# Reshaping a Helical Minibinder on a Phosphopantetheinyl Transferase Domain

The target is a bacterial 4'-phosphopantetheinyl transferase domain-containing protein; the sequence shown may be one domain of it.

Target sequence: MEILGVGTDIEIINSFRAKPYDGHKVLYNKIFSKAEISYCLNKNDSYASFAGKFCAKEAVIKAFKHTNLFDIISVEIINNANGEPEAFTNGNKLHCFLSISHTNDQALAFCVAYA

Starting binder sequence: DDEEEIEEELSEYNSLELKMIRHIIKQMIKAGNGNVSKKDLKLLIKIFGKESEDVIKKVIKLLEKKYNQ

Structures and outcomes alike are computed, not measured: each change in affinity described here reflects how favorably a structure prediction model rated that variant's interface.

## 1. L43F and F48L

This variant carried two edits on the binder's third helix, L43F and F48L. Predicted affinity fell sharply, and the working design stayed as it was. Binder L43 had only grazed target V26 and K30, whereas F43 packed firmly against both. L48 still packed on target L27, as F48 had, and its backbone gained a hydrogen bond to target K19. Elsewhere, binder I47 lost its packing on target K30, and salt bridges from binder D1 to target K65 and from binder E17 to target K19 disappeared. The bulkier F43 may have crowded its neighbor I47, but with two edits made together the blame cannot be assigned.

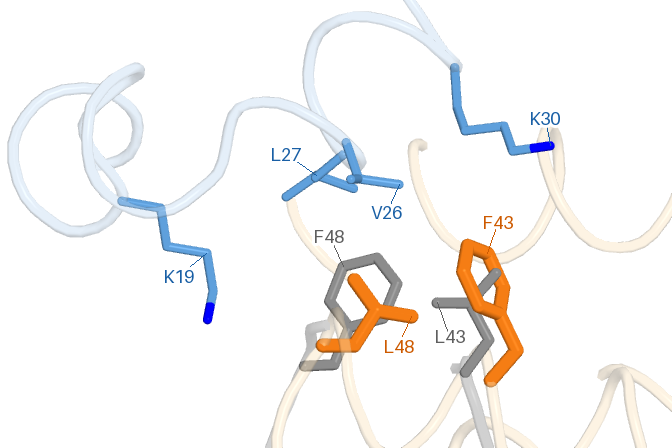
Close-up of L43F and F48L, with the old side chains in gray, the new ones in orange and target residues K19, V26, L27 and K30 in blue. Dashes in these pictures mark polar contacts in a single prediction; the discussion ignores those that don't recur across predictions.

## 2. L43Y

Here L43Y stood alone, on the same third helix. Predicted affinity again dropped by a large margin, so L43 was kept. Y43 packed on target V26, a firmer contact than L43 had made, but binder I47 lost its packing on both V26 and K30. Binder L16 picked up a contact with target E11, which did not make up the difference. The likely reason is size: a large aromatic ring at 43 seems to gain its own contact at the expense of I47.

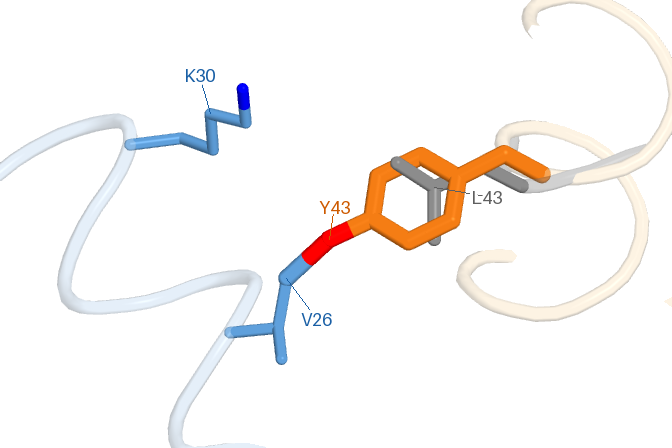
Close-up of L43Y, with target residues V26 and K30.

## 3. L16F

The single edit L16F fell on the binder's second helix. It brought a large loss of predicted affinity and was not carried forward. L16 had packed on target S15, F16 and F54, a mostly nonpolar patch. The model could not place F16 of the binder with confidence, so its new contacts cannot be read. Phenylalanine is nonpolar too, which suggests that its greater size, rather than its polarity, was the problem.

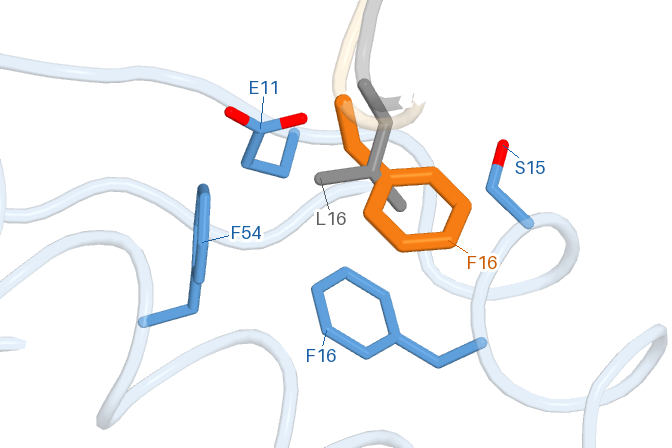
Close-up of L16F, with target residues E11, S15, F16 and F54.

## 4. H23I and I47Y

H23I on the second helix was paired with I47Y on the third. Predicted affinity fell steeply, and the working design kept H23 and I47. H23 had formed a hydrogen bond to target E58 while packing on E58 and I72. I47 had packed on target V26, L27 and K30. Neither replacement settled into a reliable position in the model. Isoleucine's side chain cannot form hydrogen bonds, so the link to E58 was probably lost, though the pair does not show how much each edit cost.

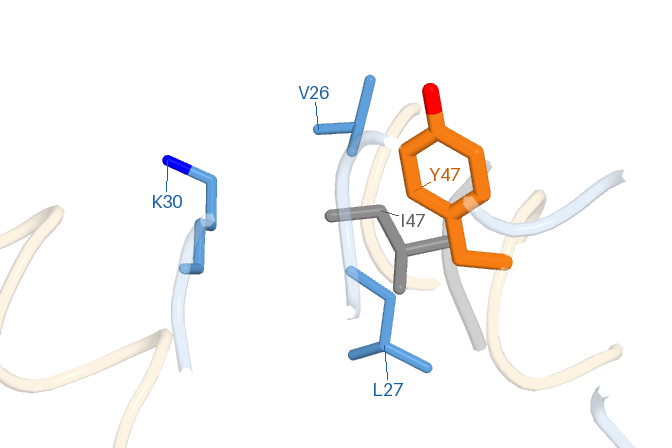
Close-up of I47Y, with target residues V26, L27 and K30.

## 5. M20K

M20K, a lone edit on the second helix, put a charged side chain where a nonpolar one had been. The predicted loss of affinity was large, and M20 remained. M20 had packed on four nonpolar target residues: F16, L27, I31 and F54. The modelled position of K20 was too uncertain to interpret. Even so, the result fits simple chemistry, since a positive charge gains little from greasy surroundings and gives up the packing.

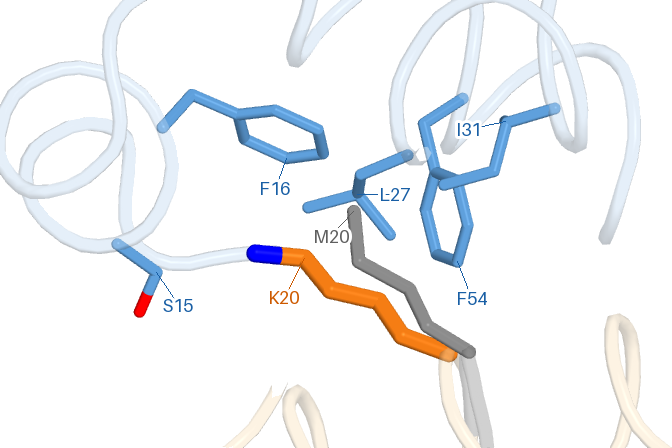
Close-up of M20K, with target residues S15, F16, L27, I31 and F54.

## 6. I24K and Q27Y

Two second-helix edits, I24K and Q27Y, were made together. Predicted affinity went down sharply, leaving the working design untouched. I24 had packed on target K30 and I31, and the side chain of Q27 had made a hydrogen bond to the backbone of K30. Neither new side chain was placed with confidence. Lysine at 24 would bring a positive charge close to target K30, which is also positive, so repulsion is a plausible contributor. The variant does not separate that from the effect of Q27Y.

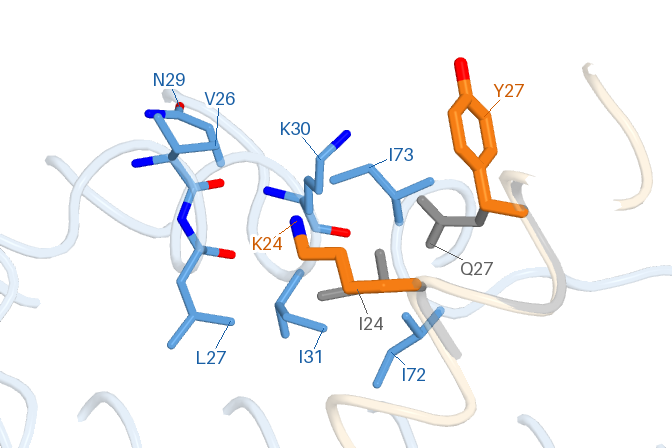
Close-up of I24K and Q27Y, the variant laid onto the earlier design's pose, with target residues V26, L27, N29, K30, I31, I72 and I73.

## 7. K30F

K30F replaced a charged residue of the second helix with an aromatic one. Predicted affinity was essentially unchanged, and the working design retained K30. The binder's K30 had formed a salt bridge with target D71, while F30 made no steady contact with the target. Binder Q27 gained a hydrogen bond to D71, and the salt bridge between binder D1 and target K65 was lost. The new bond from Q27 may have offset the missing charge pair.

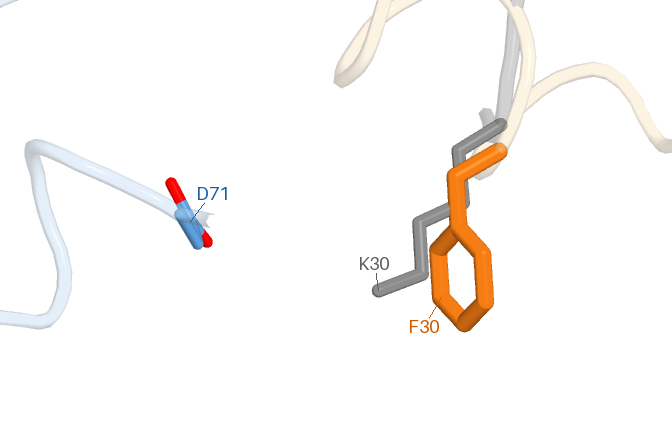
Close-up of K30F, with target residue D71.

## 8. R22A

R22A trimmed a long, charged side chain on the second helix to a small one. The prediction scarcely moved, and R22 stayed in the working design. R22 had paired with target E58 in a salt bridge; A22 touched nothing steadily. The salt bridges from binder D1 to target K65 and from binder E17 to target K19 vanished as well. That three charge pairs could go at so little predicted cost suggests that these particular ones add little.

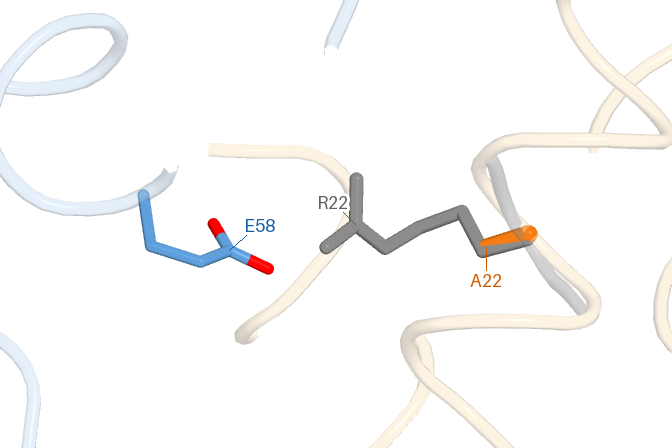
Close-up of R22A, with target residue E58.

## 9. I24M and I47Y

I24M on the second helix was combined with I47Y on the third. The result was a large drop in predicted affinity, and neither edit was adopted. M24 kept the contact with target K30 but exchanged I31 for L27. Y47 held on to target V26, lost L27 and K30, and gained a hydrogen bond from its backbone to target K19. Binder L16 and F48 gained contacts with target E11 and K19, while binder M20 lost F54. Tyrosine's larger, more polar side chain may suit this nonpolar spot poorly, but I24M could share the blame.

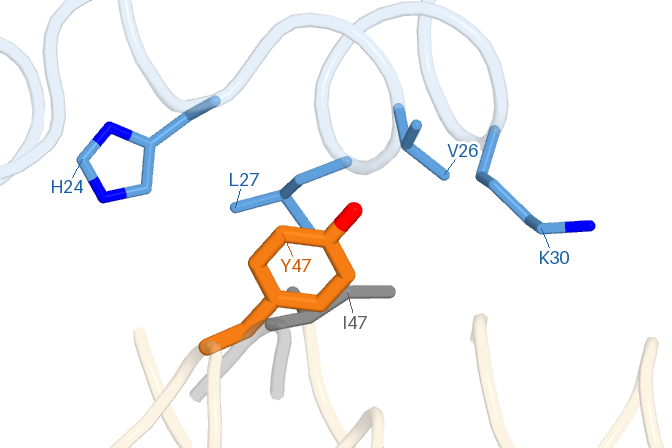
Close-up of I47Y, with target residues H24, V26, L27 and K30.

## 10. K30L and L43I

This variant joined K30L on the second helix to L43I on the third. Predicted affinity fell clearly, if less severely than in the variant before it, and both original residues stayed. L30 of the binder lost the salt bridge with target D71 and found no steady contact in its place. I43 kept only a faint touch on target K30, without V26. Because K30F had lost the same salt bridge at no clear cost, that loss alone is a doubtful explanation. The contacts do not settle the matter.

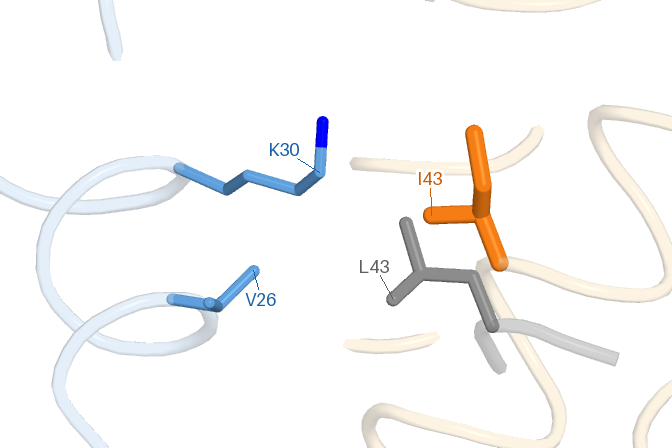
Close-up of L43I, with target residues V26 and K30.

## 11. Q27Y and F48W

Q27Y on the second helix came with F48W on the third. Predicted affinity dropped heavily, and the working design did not change. Y27 packed on target D71 but gave up the hydrogen bond that Q27 had made to the backbone of target K30. W48 still packed on target L27, much as F48 had, while binder I47 lost its contact with K30. Both new side chains are larger than the old ones, and crowding is a possible cause, though not one that can be assigned to either edit.

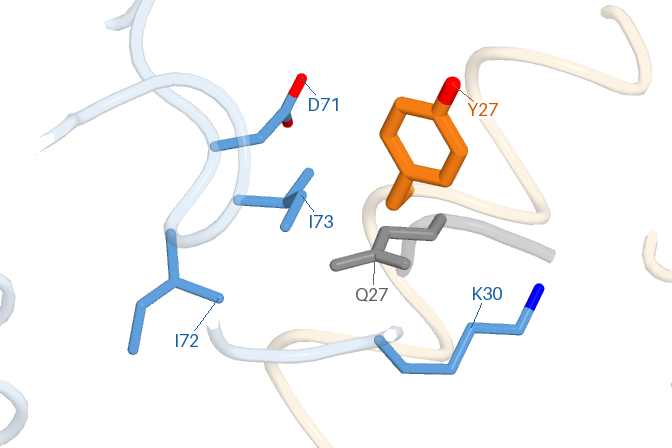
Close-up of Q27Y, with target residues K30, D71, I72 and I73.

## 12. E17D

E17D shortened an acidic side chain on the second helix while keeping its charge. Predicted affinity rose, and D17 became part of the working design. E17 had both packed on target K19 and formed a salt bridge with it; D17 kept the salt bridge and lost the packing. The preserved negative charge explains why the pairing with K19 survived. Why the shorter side chain should do better is not evident from the contacts.

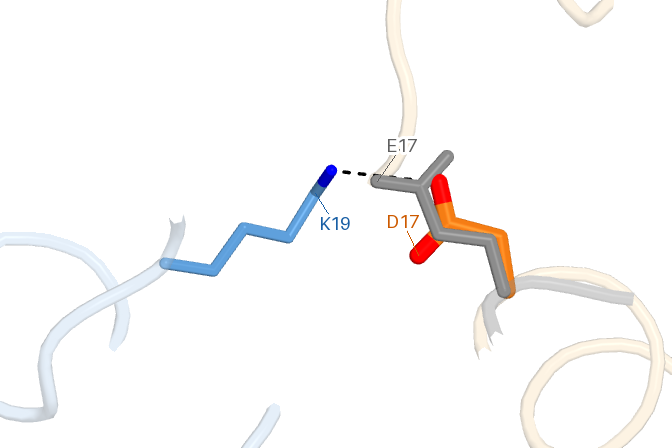
Close-up of E17D, with target residue K19.

## 13. M28F

M28F was made on the second helix of the updated design, the one carrying D17. Predicted affinity held about level, and M28 was retained. M28 had made no steady contact with the target, whereas F28 packed on target K30. The added contact evidently brought no clear predicted benefit, a reminder that more touching does not always mean tighter binding.

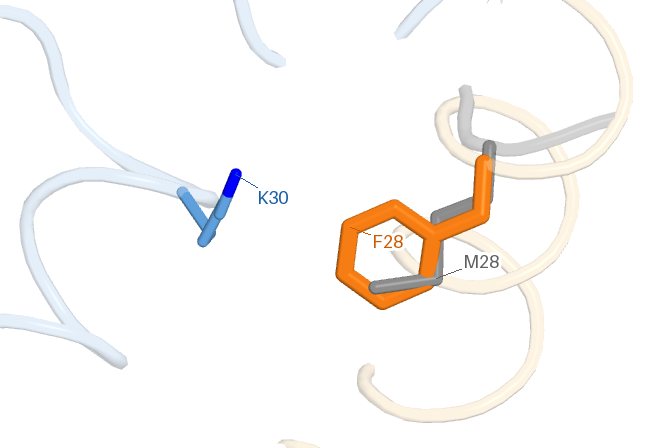
Close-up of M28F, with target residue K30.

## 14. L16M and M20I

L16M and M20I exchanged nonpolar side chains for others of different shape, both on the second helix. Predicted affinity fell by a wide margin, and L16 and M20 were kept. M16 packed on target S15 and F16 but lost F54. I20 kept I31 and F54 but lost F16 and L27, and binder I24 let go of I31. Since every side chain involved is nonpolar, the trouble probably lay in fit, though the two edits cannot be told apart.

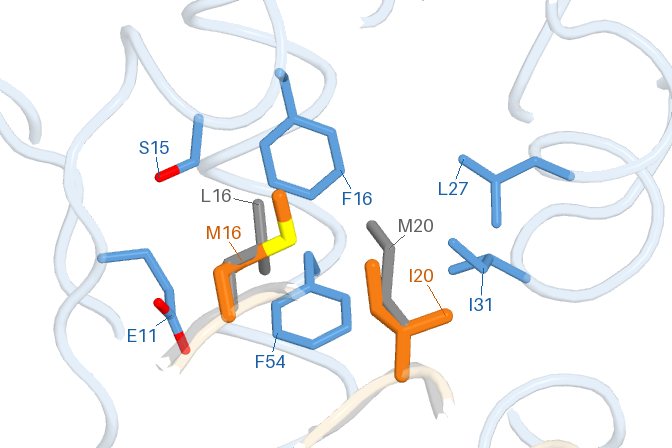
Close-up of L16M and M20I, with target residues E11, S15, F16, L27, I31 and F54.

## 15. I24K and L43I

I24K on the second helix was tested with L43I on the third. The predicted fall in affinity was again large, and the working design kept I24 and L43. I24 had packed on target K30 and I31, and L43 had lightly touched V26 and K30. Neither new side chain was modelled with confidence. As before, a lysine at 24 would sit poorly beside the positive K30, but the effect of L43I remains mixed in.

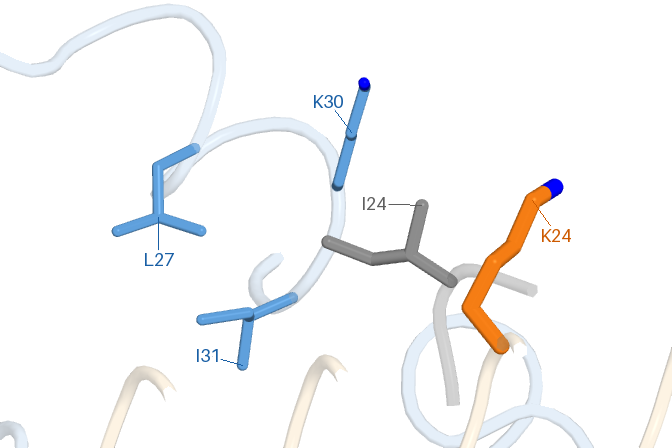
Close-up of I24K, with target residues L27, K30 and I31.

## 16. S15P and Q27R

Two second-helix edits, S15P and Q27R, were introduced together. Predicted affinity rose, and both entered the working design. Neither S15 nor P15 contacted the target steadily. R27 kept the hydrogen bond to the backbone of target K30 and the packing on D71 that Q27 had in the working design, then added packing on I73 and a salt bridge with D71. Arginine's positive charge suits the negative D71, which makes Q27R a reasonable source of the gain, but a contribution from S15P cannot be excluded.

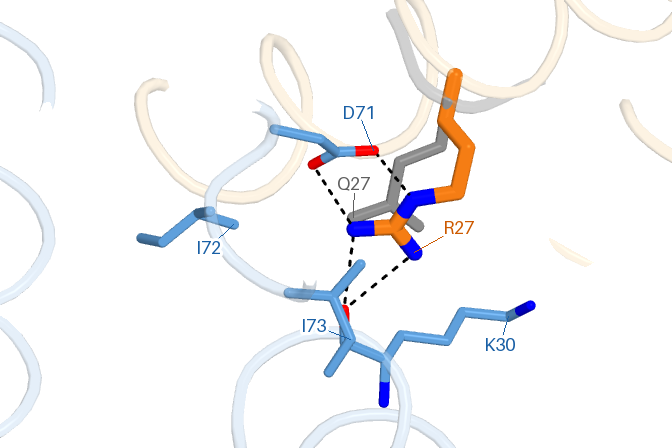
Close-up of Q27R, with target residues K30, D71, I72 and I73.

## The final design

The best design overall is the working design after this last variant. It differs from the start by E17D, S15P and Q27R, and its predicted affinity is higher.

Final binder sequence: DDEEEIEEELSEYNPLDLKMIRHIIKRMIKAGNGNVSKKDLKLLIKIFGKESEDVIKKVIKLLEKKYNQ

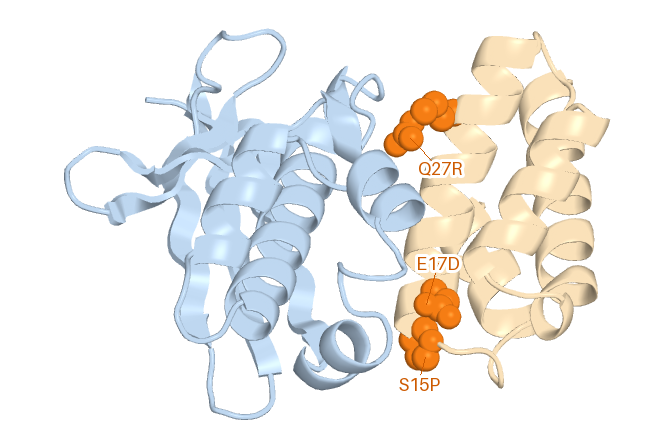
The whole final complex, with the target in pale blue, the binder in pale orange and the side chains that differ from the start as orange spheres.

## What this target wants from a binder

The predictions favor a nonpolar core on the binder's second helix. M20 sits among target F16, L27, I31 and F54, and lysine there was heavily penalized. L16 faces S15, F16 and F54, where phenylalanine alone was costly. At both positions the existing side chain is the safest choice, since the joint change to M16 and I20 also did badly. I24, against target K30 and I31, also looks best left nonpolar, though it was never tested alone.

On the third helix, I47 packs on V26, L27 and K30, and each variant with tyrosine there did badly, always alongside another edit. Its neighbor L43 is best kept: tyrosine alone was costly, and phenylalanine and isoleucine fared poorly in combinations. F48 covers L27, but its replacements were never isolated.

Around this core, charge should match the target. A short acidic side chain at 17 suits target K19, and arginine at 27 appears to suit D71, with the caveat that it arrived alongside S15P. Salt bridges are not all equal, however: removing those of R22 or K30 by single edits changed little. The predictions advise against charge in the nonpolar core, oversized rings at 16 and 43, and counting contacts as gains in themselves.